# Reshaping a nanobody against MJ1419

The target is MJ1419, a small archaeal protein of the UPF0147 family. Its site is mostly helical, mixing nonpolar side chains with polar and charged ones.

Target sequence: MVFGSAASEKTPEEILKGVALMLDEIINDTTVPRNIRAAAEKAKEAVLKEGEEPIVRSATAIHILDEISNDPNMPLHTRTQIWSIVSELERVK

Starting nanobody: QLQLVESGGGLVQAGGSMRLSCAASRNVVDWVMGWHRQAPGKQRELVAKIYESVIEYADSVKGRFTISRDNTKNTVYLQMNSLKVEDTAVYYCAAMSFRRIRKYWGQGTQVTVSS

Predicted structure:
């Protein structure tokens, strides 16, 4: 799918694929504690789950991230990454 | 429940400066705060975000825009210098809690940069 961002909005699938890449940045970041990386893996699985409505996949991913969101060991940069991920997920209708 | 009230937008000449403010209705010290913008015919894009000492900018605004916050006023600011016509957009304040992930948006403030 080519971005037509100059004239059109992303489709739900384009958004969710982008979110998967953003989650990969957390998953592959060894400065992030293992339980948080595991939550990012689960969220990626939810985002990419075929056979589910995009809005359900988005809501499931947010719920997974919410389960670890107040972990005191979450790095500051990971919190800002999650902010951006949630911003993208909210675009899914 | 959180309300975000943006102010400071308006008309400015290219090369000028403008400061946007976003006041939160409650304590947001542990929240990520930031700004997005949406130009006519374009998708909404991140401008800047701040959490504690971590600050990130979109490449298009680095060196020209500065995000800051005053936790005693529950307010986040966007100082915009060296404004260009392409900075013309509606600017939205956003905040997110990590106690329970929920993102809140302001209603937006128009920034118009004329040549």
């Amino acid at each position: 799918m080519v971005f037509g961002s100059a004239a059109s909005e992303k489709t739900p699938e384009e958004i969710l694929k982008g979110v998967a890449l953003m989650l990969d940045e957390i998953i592959n970041d060894t400065t992030v504690p293992r339980n948080i990386r595991a939550a990012a893996e689960k969220a990626k699985e939810a985002v990419l789950k075929e056979g589910e409505e995009p809005i359900v996949r988005s809501a499931t991913a947010i719920h997974i991230l919410d389960e670890i969101s107040n972990d005191p060991n979450m790095p500051l940069h990971t919190r800002t990454q999650i902010w951006s991920i949630v911003s993208e997920l909210e675009r899914v209708k | 429940q959180l309300q975000l009230v943006e102010s400071g937008g308006g008309l400015v000449q290219a090369g000028g400066s403008m400061r946007l403010s976003c006041a939160a209705s409650r304590n947001v010290v542990d929240w990520v705060m930031g700004w997005h913008r949406q130009a006519p015919g374009k998708q909404r894009e991140l401008v800047a975000k701040i959490y504690e000492s971590v600050i990130e900018y979109a490449d298009s605004v680095k060196g020209r825009f500065t995000i800051s916050r005053d936790n005693t006023k529950n307010t986040v600011y966007l100082q915009m210098n060296s404004l260009k016509v392409e900075d013309t957009a509606v600017y939205y304040c956003a905040a997110m809690s990590f106690r329970r992930i929920r993102k809140y948006w302001g209603q937006g403030t128009q920034v118009t940069v004329s040549s």

Residues are numbered sequentially along each chain, not by an antibody scheme. Every structure and outcome here reflects a computed view of the interface rather than an experiment.

At the outset, binder V32, H36, L46, K49, A94, M96 and K103 surround target W83. Each step mutates the template, meaning the best design so far.

## D30→N + E56→D

What happens if binder D30 loses its charge and E56 is shortened, when neither keeps hold of the target? The pair is predicted to be tolerated, with no real gain, so the template stays. N30 remains unengaged, while D56 forms a hydrogen bond to target T80 that apparently adds little.

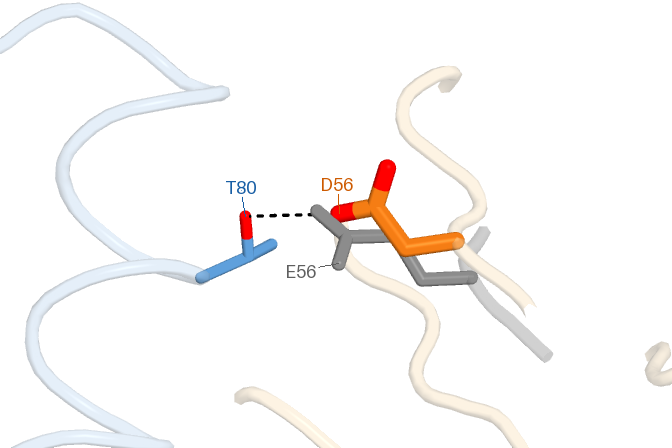
E56→D beside target T80, with the old side chain gray, the new one orange and the target's residues blue. In every panel, a dashed line is a polar contact in that particular model; the description keeps to bonds found in a majority of the models.

## I101→L + K103→L

In the binder's CDR3 loop, I101 rests against target L65, D66, S69 and V86, while K103 meets target W83, S87 and E90, hydrogen-bonding to the first two. How do two leucines compare?

The modelled interaction gets stronger, and both enter the template. L101 additionally reaches target I82. L103 gives up the lysine's hydrogen bonds but touches target V86 and bonds through its backbone to target E90. Fuller nonpolar coverage of the helix probably helps, though neither mutation can be credited alone.

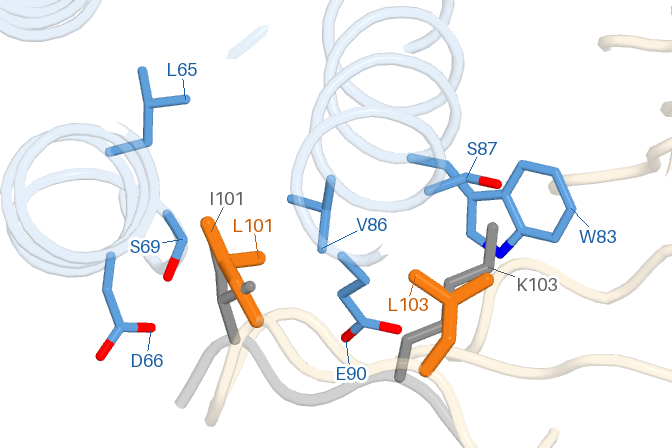
I101→L + K103→L with target L65, D66, S69, W83, V86, S87 and E90.

## K49→Q + F98→A

Binder K49 leans on target W83 and hydrogen-bonds to target T80 and S84, while F98 covers target S69, R79 and I82. What do a neutral amide and a methyl group do in their place?

They are predicted to destabilize the complex and are dropped. No reliable binding arrangement emerges, so lost polar bonds and lost aromatic packing are only possible causes.

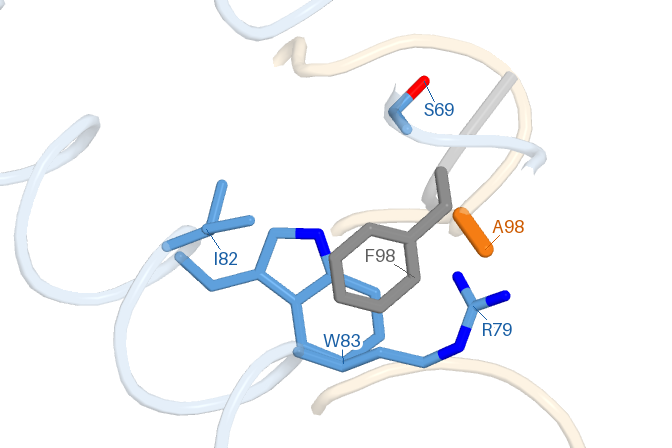
F98→A with target S69, R79, I82 and W83.

## Y51→I + R100→Y

Binder Y51, in CDR2, lies across target L76, R79 and T80, and R100 grazes target D66. What comes of removing one ring and adding another?

The exchange is computed to be favorable and becomes the template. I51 touches only target L76, and Y100 still just grazes target D66. Elsewhere, binder V32 gains target R79, F98 gains target M74, and W105 replaces L103 in bonding to target E90. A compact residue at 51 may let its neighbors settle.

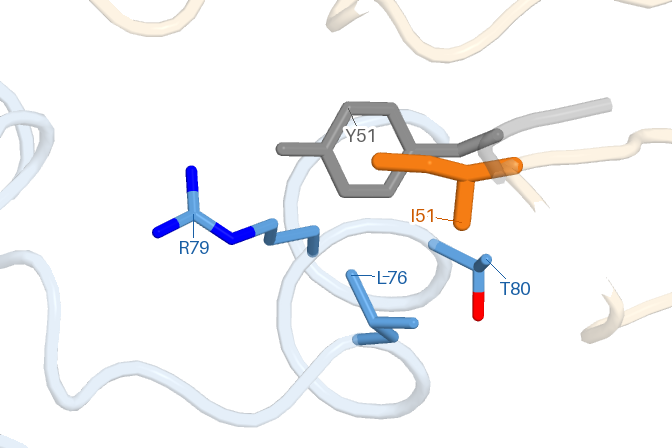
Y51→I with target L76, R79 and T80.

## I51→Y

What if binder I51, resting on target L76, alone returns to tyrosine? The modelled interaction gets weaker, so isoleucine stays. The ring reaches target R79, but binder F98 loses target M74 and E56 loses a bond to target T80. This isolates a benefit of isoleucine and suggests that extra reach here disturbs the fit elsewhere.

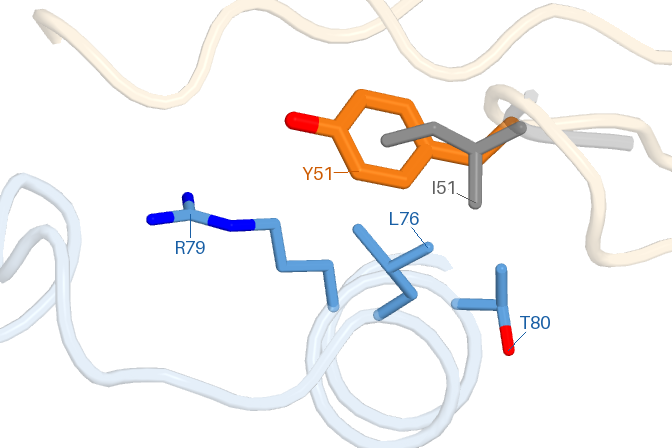
I51→Y with target L76, R79 and T80.

## I51→M + Y100→F

Binder I51 touches target L76, and Y100 skims target D66. How does a flexible methionine fare alongside a ring without its hydroxyl?

The pair is computed to be unfavorable and is set aside. Like tyrosine, M51 extends to target R79, consistent with a preference for a short, branched side chain, although F100 may share the blame.

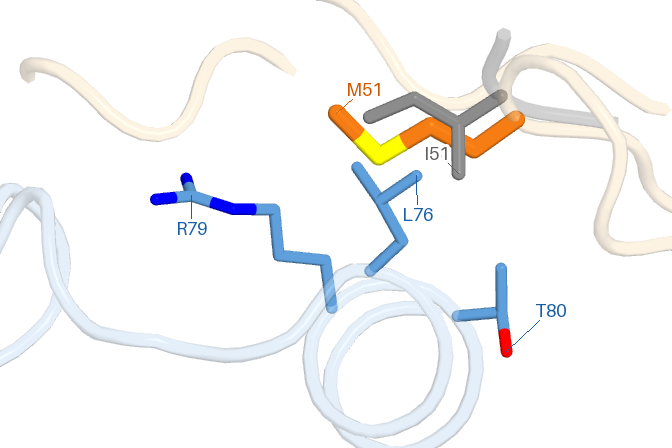
I51→M with target L76, R79 and T80.

## M96→Y

Binder M96 nestles against target W83 and V86. What does an aromatic ring do there? It is predicted to be severely damaging, and the template keeps methionine. The variant cannot be placed with confidence; plausibly, a rigid ring crowds a space that a flexible chain can follow.

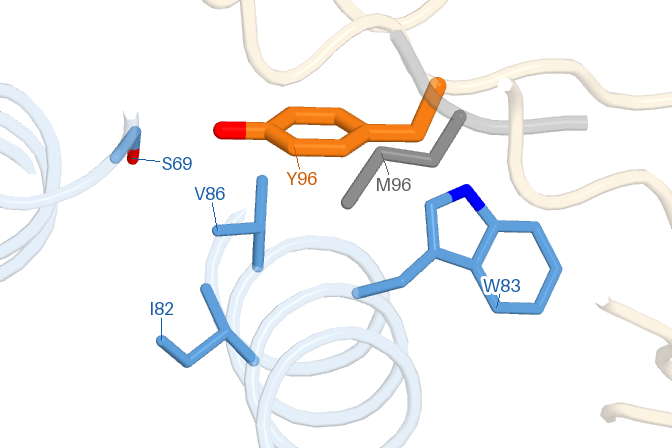
M96→Y with target S69, I82, W83 and V86.

## E56→H

In the template, binder E56 hydrogen-bonds to target T80. What follows when histidine replaces the acid?

The mutation is predicted to be advantageous and is carried forward. H56 has no lasting target contact, while binder V32 now touches target T80. The contacts do not clearly explain the gain, but as with aspartate earlier, a hydrogen bond from this position seems to count for little.

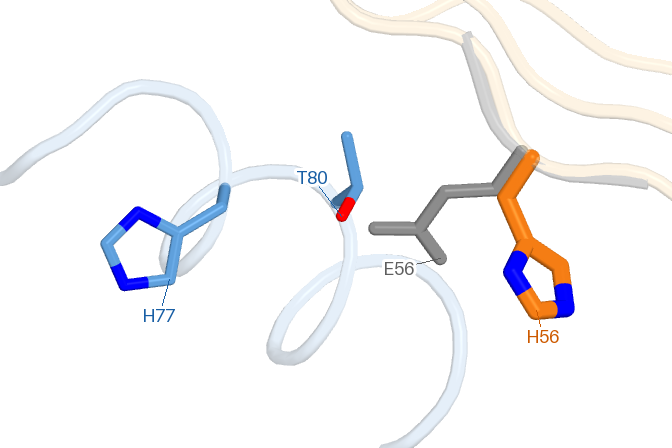
E56→H with target H77 and T80.

## M96→T + L103→V

Binder M96 now contacts target I82, W83 and V86, and L103 contacts target W83, V86, S87 and E90. What if both are shortened?

The modelled interaction gets much weaker, and neither mutation is kept. There is no dependable structure to inspect, but these smaller side chains may fall short of the helix.

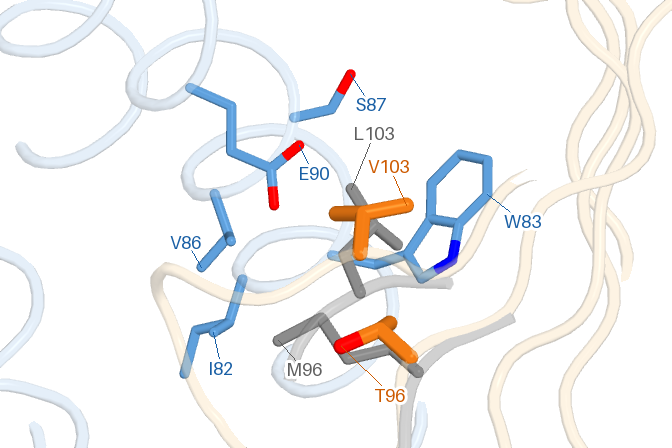
M96→T + L103→V, overlaid on the template's pose, with target I82, W83, V86, S87 and E90.

## A94→Y + F98→L

Binder A94 sits against target W83, while F98 spans target S69, M74, R79 and I82. What happens when the first grows and the second shrinks?

This step is predicted to destabilize the complex greatly, leaving the template unchanged. The geometry is uncertain: tyrosine may crowd target W83, leucine may underfill the ring's space, or both.

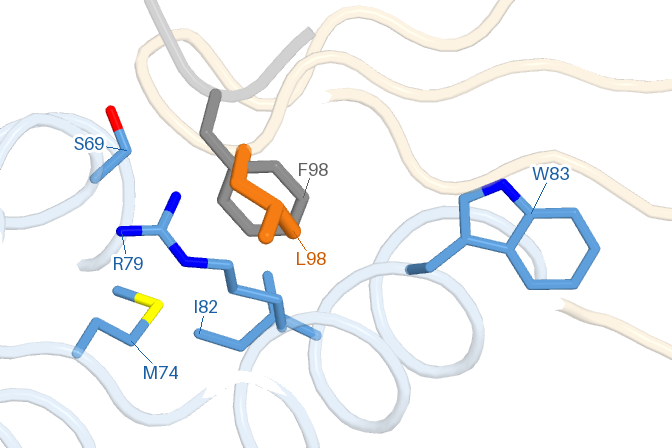
F98→L, overlaid on the template's pose, with target S69, M74, R79, I82 and W83.

## E52→I + M96→V

How do branched nonpolar residues serve in place of binder E52, on target L76, and M96, on target I82, W83 and V86? Together they are computed to be highly unfavorable and are discarded. No trustworthy arrangement appears. I52 may contribute, but the losses with tyrosine, threonine and valine suggest that position 96 suits a long, unbranched chain.

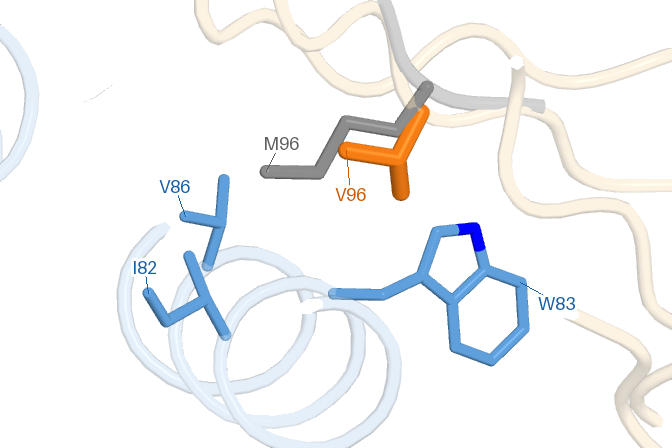
M96→V, overlaid on the template's pose, with target I82, W83 and V86.

## I51→Y alongside H56

With histidine at binder position 56, how does tyrosine compare with I51 on target L76? The modelled interaction gets far weaker, and I51 remains. Tyrosine again reaches target R79 as binder F98 loses target M74, and now V32 also loses target R79 and T80. New hydrogen bonds elsewhere apparently cannot offset the disturbed packing.

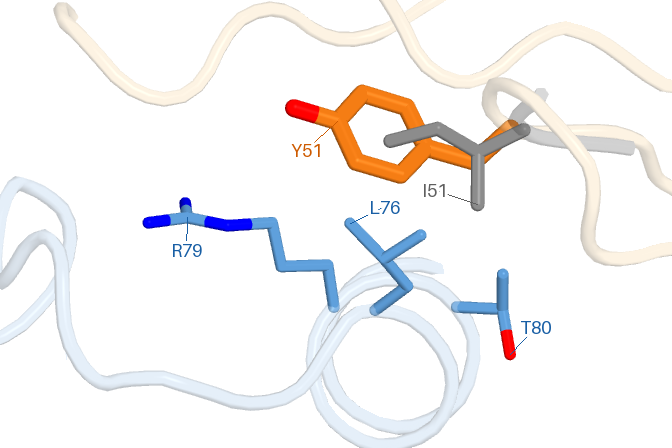
I51→Y with target L76, R79 and T80.

## G34→D + Y100→R

Binder G34 only brushes target W83, as Y100 does target D66. What do charges bring to these positions?

The combination is predicted to be very damaging and is not adopted. No clear binding mode results. Because earlier templates accommodate R100, suspicion falls on an acid beside the target's tryptophan, though this step cannot separate the two.

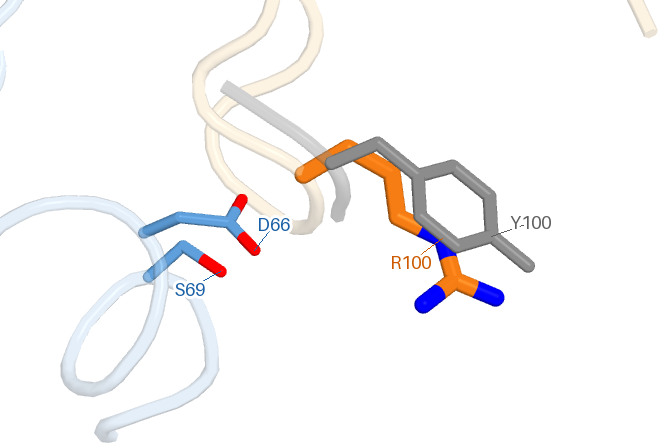
Y100→R with target D66 and S69.

## F98→L + Y100→A

What if the binder gives up two rings, F98 on target S69, M74, R79 and I82, and Y100 at the fringe of target D66? The result is computed to be strongly unfavorable, so both stay. L98 keeps target S69 and R79 but misses M74 and I82, and binder L101 loses its backbone bond to target D66. Reduced nonpolar packing is a likely cause, though A100 may also unsettle the loop.

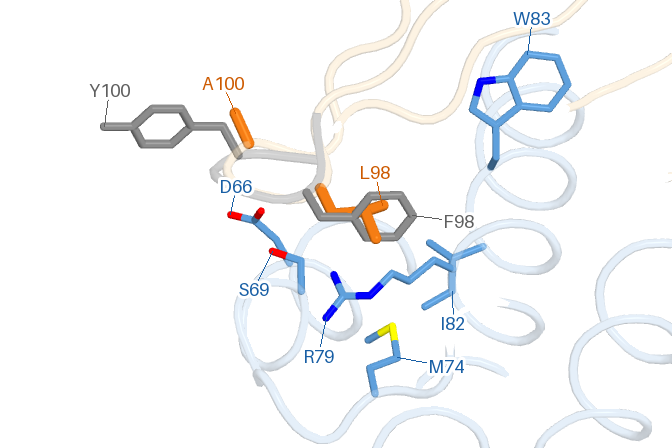
F98→L + Y100→A with target D66, S69, M74, R79, I82 and W83.

## A94→F + F98→H

Suppose phenylalanine replaces binder A94, next to target W83, and histidine replaces F98, over target S69, M74, R79 and I82. How does the interface respond?

The mutations are predicted to destabilize the complex sharply, and the template stands. With no credible placement, we can only infer crowding at 94 or a ring too polar at 98.

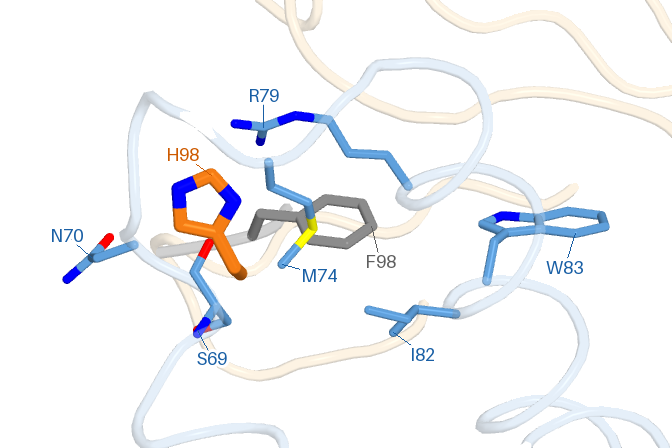
F98→H, overlaid on the template's pose, with target S69, N70, M74, R79, I82 and W83.

## V32→M + L101→F

Binder V32 touches target R79, T80 and W83, while L101 touches target L65, D66, S69, I82 and V86. What does more nonpolar bulk do?

The modelled interaction gets much weaker, and the smaller residues are retained. M32 loses target T80, F101 trades target V86 for M74, and binder L46 leaves target W83. Either enlargement may shift an already snug interface.

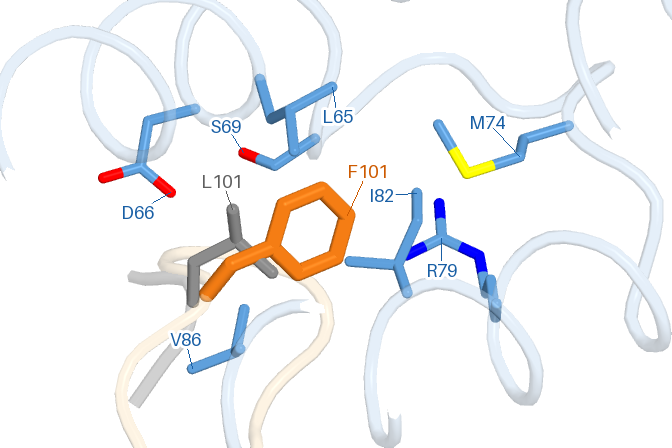
L101→F with target L65, D66, S69, M74, R79, I82 and V86.

## V54→S + Y100→W

Binder V54 lies on target L76, and Y100 scarcely meets target D66. What comes of a small polar residue at the first and a larger ring at the second?

The pair is predicted to be highly damaging and is left out. Both positions keep their partners, but binder V32 loses target T80 and L101 loses its backbone bond to target D66. These modest shifts do not readily explain so large a loss.

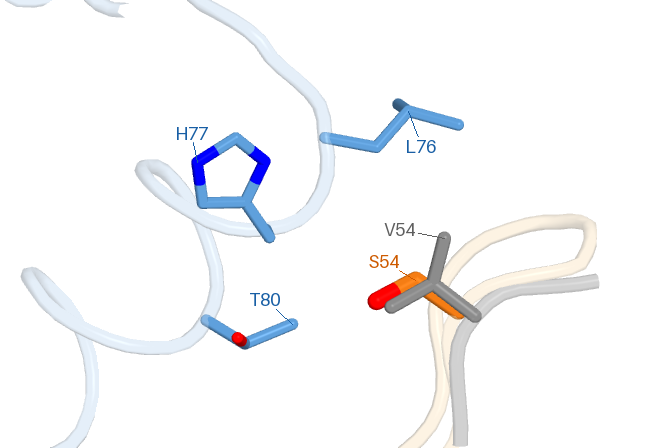
V54→S with target L76, H77 and T80.

## The resulting design and what the target wants

The best design carries Y51→I + E56→H + R100→Y + I101→L + K103→L. Its modelled interaction is much stronger than the starting nanobody's, with moderate confidence in the predicted interface.

Final sequence: QLQLVESGGGLVQAGGSMRLSCAASRNVVDWVMGWHRQAPGKQRELVAKIIESVIHYADSVKGRFTISRDNTKNTVYLQMNSLKVEDTAVYYCAAMSFRYLRLYWGQGTQVTVSS

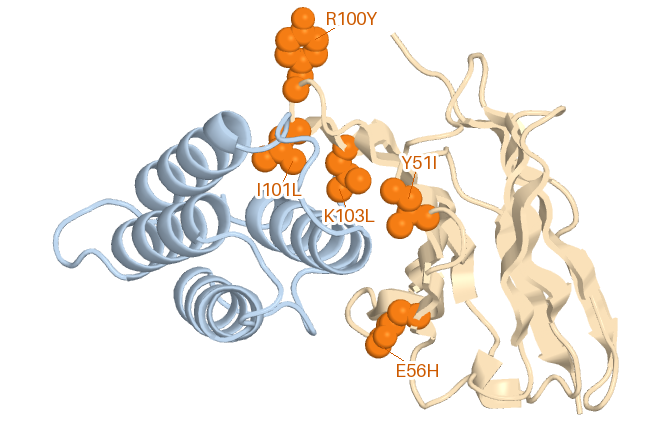
The final complex, with the target pale blue, the binder pale orange and side chains that differ from the start as orange spheres.

The predictions favor closely fitted, largely nonpolar packing around target I82, W83 and V86. On the binder, that means flexible methionine at 96, leucines at 101 and 103, valine at 32, a small residue at 94, and phenylalanine at 98 reaching target M74. Apart from M96, these preferences rest on paired mutations. Binder K49 and the backbones of F98 and L101 supply hydrogen bonds around this core.

Beside target L76, the predictions favor compact isoleucine at binder position 51. They also prefer histidine to glutamate at 56, despite the lost hydrogen bond, while Y100 is retained without separate evidence of benefit. They disfavor tyrosine at 51 or 96, along with combinations that shrink the CDR3 contact residues or add bulk or an acid beside target W83.